Target, a 3-hydroxyacyl-[acyl-carrier-protein] dehydratase from Bacillaceae: MKKNKPWILFDNIITKEKEKIVTMKFISHSDYFLTGHFENYSVYPGVLLLEGIKQSAMEMECLMGYELQKIQARFLQPVLPGIIVTYDINLIRENELIELKAEGMSEDLTPFIKCKLTFRRSRSA

Starting binder, a 63-residue minibinder: RRYRAAALPEFSVEITAEQAERTLRRFREIRRAMARGEPAGEDMSPEELALVLILGNLKPIPQ

The site combines an exposed target strand, L68 to F75, with a largely hydrophobic patch around P45, V47, L48 and W7, flanked by loops bearing Y41, V43 and P78. Binder residues F11, V13, I15 and A17 hydrogen-bond to that strand, backbone to backbone, while the binder's first helix lays F27 on the patch. Every structure and binding outcome here is computed, and none has been measured. Changes always refer to the binder.

F11->L + V13->I + P60->A is predicted to bind about as well as the starting design, which remains the running best. L11 and I13 keep the backbone hydrogen bonds to target F75 and A73, and I13 rests on F75 as valine does. Position 60 has no stable contact in either form. The strand pairing seems to tolerate these conservative hydrophobic swaps.

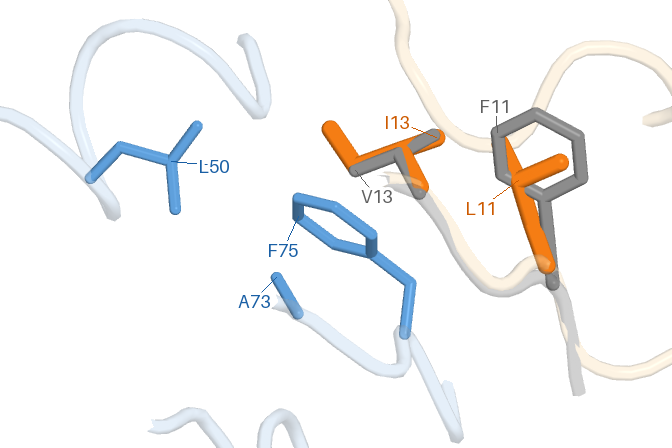
V13->I and F11->L near target L50, A73 and F75, with old side chains in gray, new ones in orange and target residues in blue. In every panel, a dashed line is a polar contact in that particular model; the discussion ignores those that don't recur across predictions.

A5->S + E14->D + L24->K is expected to weaken binding greatly. No reliable pose emerges, so only the old contacts offer clues. E14 forms a salt bridge with target K70 and a hydrogen bond with Q72, which the shorter aspartate may not reach. L24 lies against target E51, and A5 has no lasting contact. Any of the three changes could be responsible.

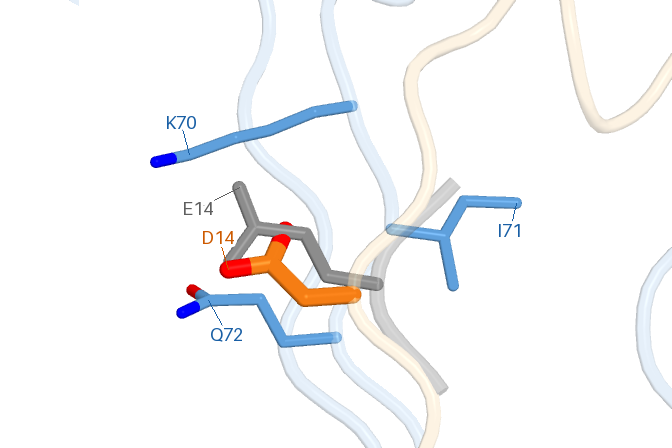
E14->D beside target K70, I71 and Q72.

In the models, E10->Q + T23->A + M34->F appears to boost binding greatly, and becomes the running best. Q10 stays against target R74 and L76, A23 withdraws to a graze of V47, and F34 meets G36 instead of T35 and H37. The binder also repositions: A7 reaches target Y41, N57 reaches V43, and L55 makes a backbone hydrogen bond with V47, while the hydrogen bonds from E14 to target Q72 and R31 to target D31 disappear. The new seating may explain the gain, but no single change can take the credit.

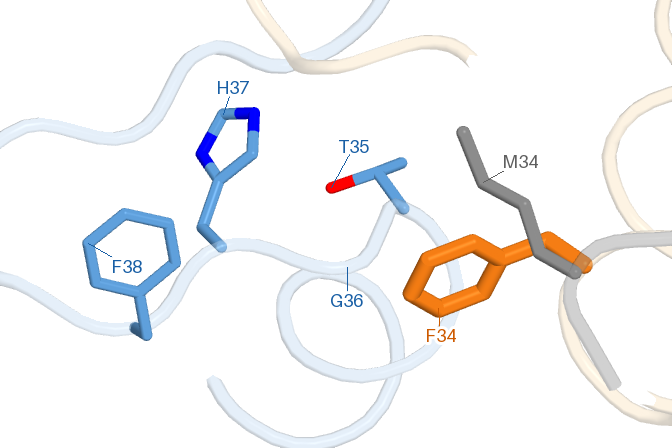
M34->F near target T35, G36, H37 and F38.

For F34->E, the predicted call is better, and it is carried forward. The phenylalanine's contact with target G36 goes, and glutamate finds no steady partner, so the contacts do not explain the improvement. They do suggest that an aromatic ring at this helix position is dispensable.

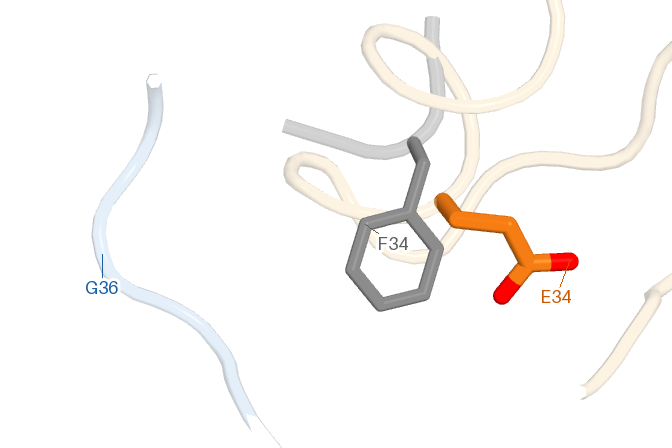
F34->E near target G36.

A17->G leaves predicted binding about level with the running best, and is not kept. Glycine gives up the methyl group's packing against target L68 and Q69 but retains the backbone hydrogen bond to Q69. Elsewhere, E14 settles against target K70 and L55 against L50, while R31 leaves F33. The backbone seems to be what counts at position 17.

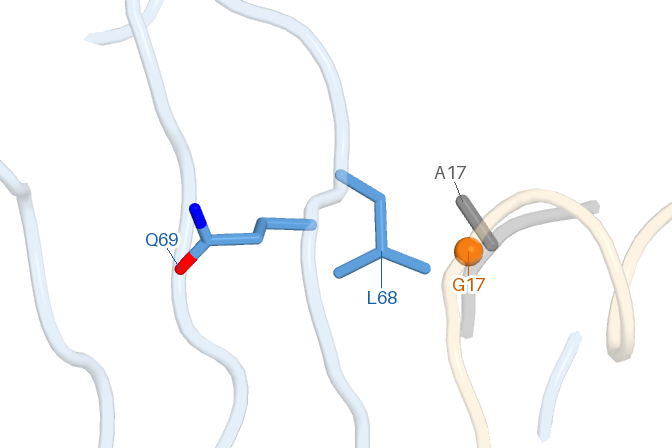
A17->G beside target L68 and Q69.

F11->W + S12->Y + L55->T is expected to weaken binding sharply. W11 preserves the contacts with target F75, and Y12 adds a hydrogen bond to Q72 and packing on Q72 and A73. However, L55 sits against target V47 and F75 and makes backbone hydrogen bonds with G46 and V47, whereas T55 holds on to nothing, and the binder moves. Losing that anchor is a plausible cause, though this variant does not isolate it.

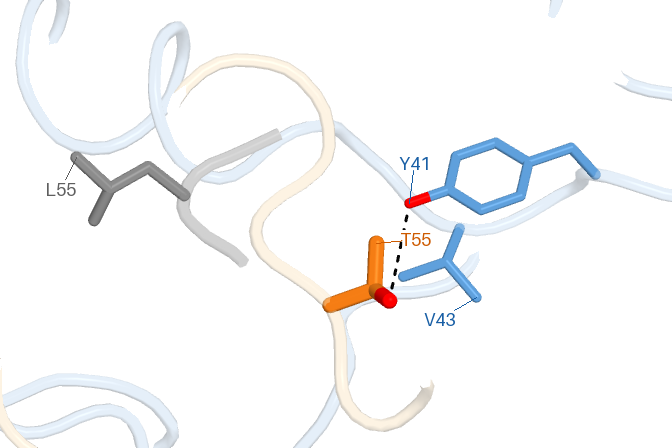
L55->T with target Y41 and V43, the old binder laid onto the new pose.

By the predictions, A5->P appears to compromise binding severely. Alanine only brushes target Y41 and V43, and proline still brushes Y41, so little changes locally. Yet the binder shifts, A7 leaves target P78, and L55 loses its backbone bonds to G46 and V47. Proline lacks an amide hydrogen and restricts the backbone, so it probably disturbs the binder's first strand, with effects well beyond that position.

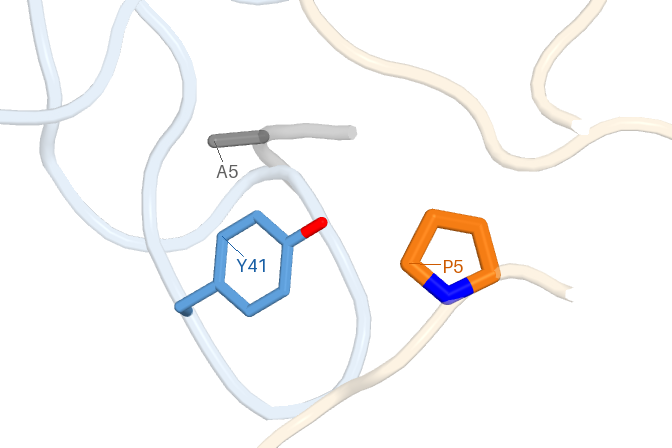
A5->P near target Y41, the old binder laid onto the new pose.

A7->Y comes out with no real difference in predicted binding, and is set aside. This loop residue keeps its contact with target P78 and exchanges Y41 for V43. There seems to be room for a large ring here, but filling it brings no clear benefit.

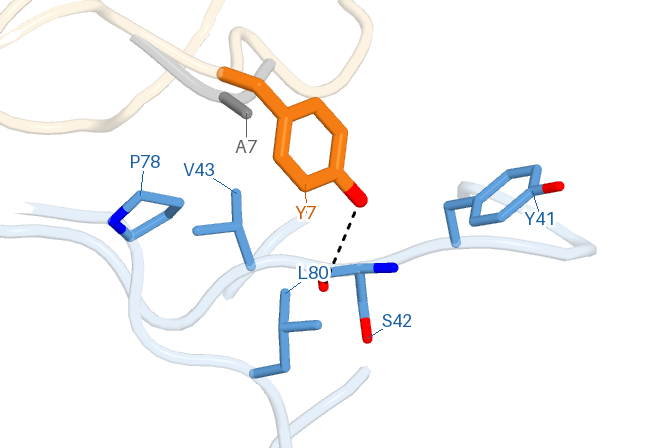
A7->Y among target Y41, S42, V43, P78 and L80.

I15->L is a large predicted regression from the running best. The backbone hydrogen bond to target I71 survives, but the pose changes: A7 leaves target P78, N57 leaves V43, and the first helix gains contacts with W7, T35 and H37. Isoleucine's beta-branched side chain favors strand geometry, and leucine may support this segment less well despite being the same size.

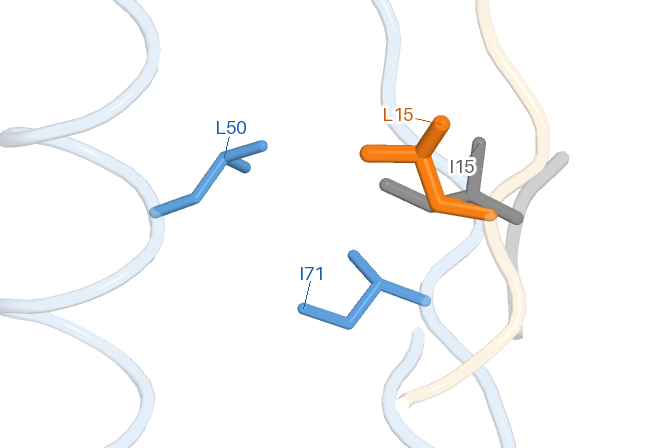
I15->L near target L50 and I71.

F11->N + E14->K + F27->N is expected to weaken binding drastically, and the complex cannot be placed with confidence. F11 packs against target F75, and F27 against P45, V47 and L48, all surfaces that small polar asparagine would cover poorly. K14 would also put a positive charge beside target K70, in place of a salt bridge. Each is a likely liability, but their shares cannot be separated.

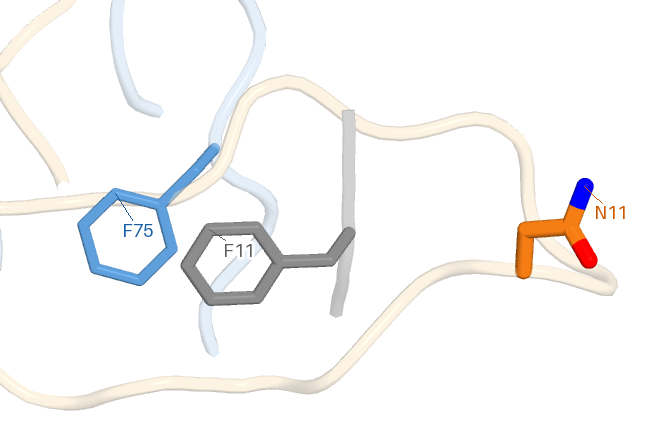
F11->N near target F75, the variant laid onto the earlier design's pose.

As modelled, L55->M appears to cost a great deal of binding. Methionine keeps a contact with target F75 but lies toward Q77 and P78, giving up V47 and the backbone bonds to G46 and V47. The binder shifts, and N57 comes away from target V43 and P45. Together with the threonine variant, this suggests that leucine's particular shape seats the end of the second helix, and that hydrophobicity alone is not enough.

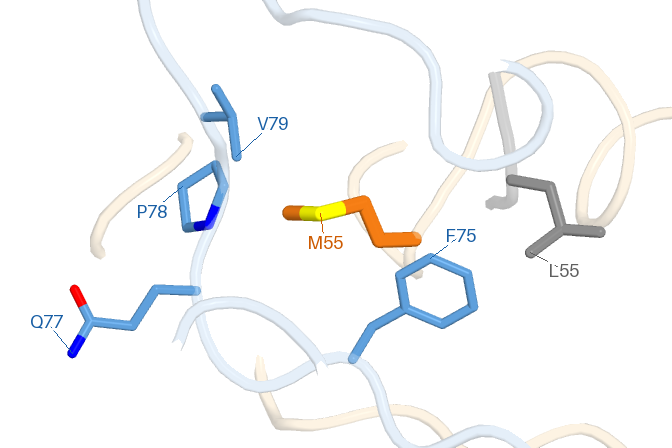
L55->M with target F75, Q77, P78 and V79, the old binder laid onto the new pose.

For R28->Y, the predicted call is no difference, so the running best stands. Tyrosine lies against target W7, as arginine does, and also reaches L48. Either side chain can offer a broad surface to a tryptophan ring, which may be why they serve about equally.

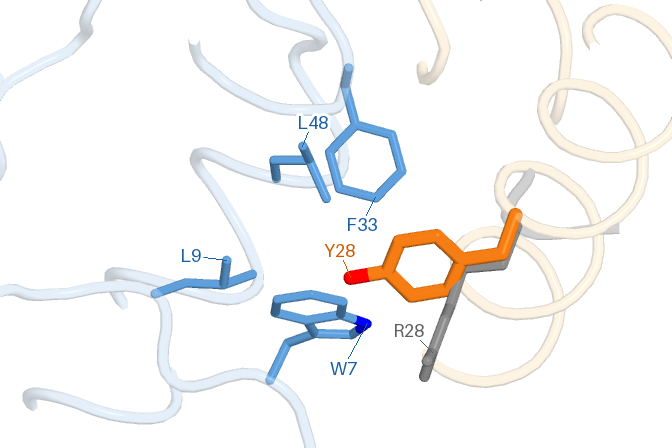
R28->Y near target W7, L9, F33 and L48.

N57->D sets predicted binding far behind the running best. In its loop, N57 nestles against target V43 and P45 and hydrogen-bonds to the backbone of G46. Aspartate keeps none of this, and the binder moves, bringing R2 and Y3 to target E39 and F38. Although similar in shape, aspartate cannot donate a side-chain hydrogen bond, and its charge is probably costly against this nonpolar surface.

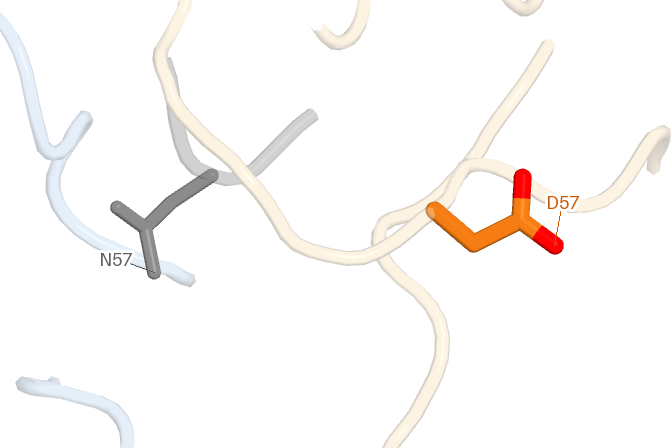
N57->D, the old binder laid onto the new pose, with no target residue close enough to draw.

A7->I + A17->G + E34->M is expected to strengthen binding, and becomes the running best. I7 keeps target P78 but loses Y41, G17 keeps its backbone bond to Q69, and M34, the starting residue restored, just grazes T35. As with glycine alone, E14 gains packing on target K70 and L55 on L50. Since A17->G is neutral by itself, the gain may come from the other changes or from the combination; the contacts do not settle which.

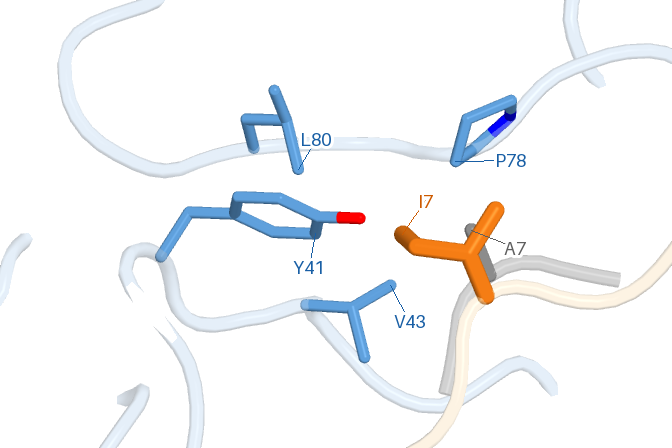
A7->I among target Y41, V43, P78 and L80.

In the predictions, L24->R + R28->E + N57->K appears to compromise binding heavily, leaving no dependable pose. L24 lies against target V47 and E51, R28 against W7, and N57 against V43, P45 and G46. Bringing new charges to these mostly nonpolar contacts is a likely cause. Both variants with a positive residue at 24 fare badly despite the nearby target E51, though neither tests it alone.

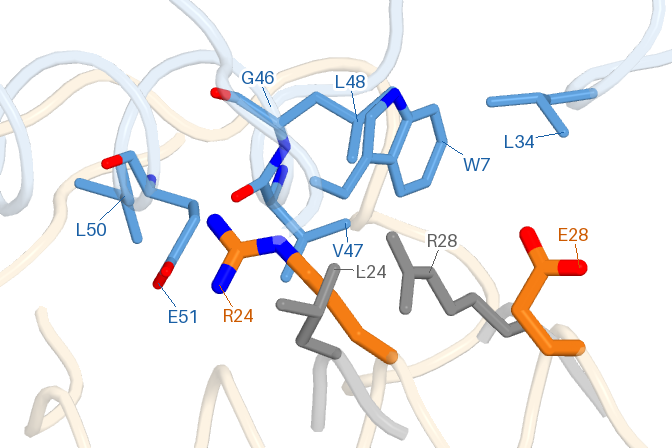
L24->R and R28->E with target W7, L34, V47, L48 and E51, the variant laid onto the earlier design's pose.

For I15->L + R31->Y + L58->Y, the predicted call is worse. L15 keeps its backbone bond to target I71 and now packs against it too. Y31 trades target L34 for W7 and F33, position 58 stays clear of the target, and L55 loses L50. I15->L is the natural suspect given its result alone, although the drop is smaller here and the surrounding sequence differs.

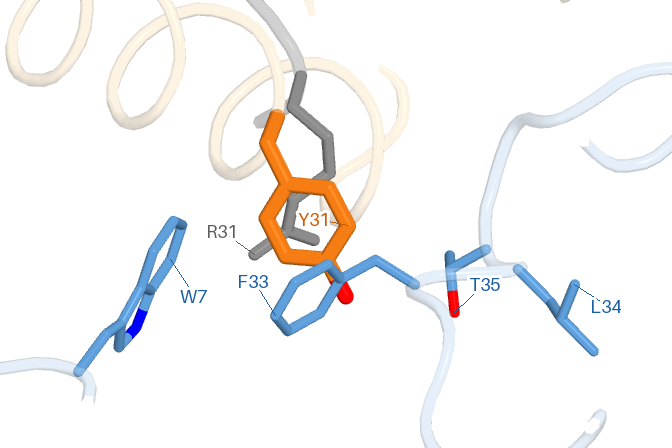
R31->Y near target W7, F33, L34 and T35.

The best design overall carries A7->I + E10->Q + A17->G + T23->A relative to the start. It is predicted to bind far better, with a confidently modelled interface. Its sequence is: RRYRAAILPQFSVEITGEQAERALRRFREIRRAMARGEPAGEDMSPEELALVLILGNLKPIPQ

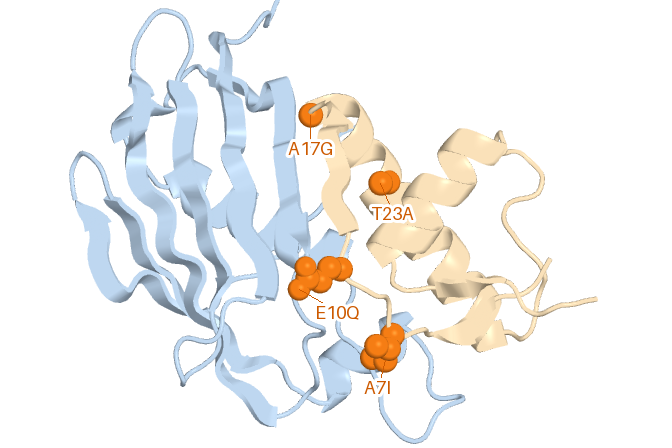
The whole final complex, with the target in pale blue, the binder in pale orange and side chains that differ from the start as orange spheres.

The predictions favor a binder that pairs with the target's exposed strand, through backbone bonds from positions 11, 13, 15 and 17 to target F75, A73, I71 and Q69. They favor hydrophobic side chains at 11 and 13, isoleucine at 15, and alanine or glycine at 17. In the best design, acidic E14 and E18 meet target K70 and R120, and Q10 hydrogen-bonds to the backbone of L76. On the neighboring patch, the preferred arrangement has hydrophobic L24 and F27 over target V47, and arginine or tyrosine at 28 against W7. The clearest side-chain preferences at the interface include leucine at 55, against target V47, L50 and F75, and asparagine at 57, beside V43, P45 and G46. Positions 7 and 34 are more permissive.

The predictions argue against proline at 5, leucine at 15, methionine at 55 and aspartate at 57. Less certainly, since these appear only in combinations, they discourage charge at 24, polar residues at 11, 27 and 55, and giving up E14. They favor preserving the seating of L55 and N57 over adding contacts elsewhere: several variants gain packing between F27 and target W7 and are still predicted to bind worse.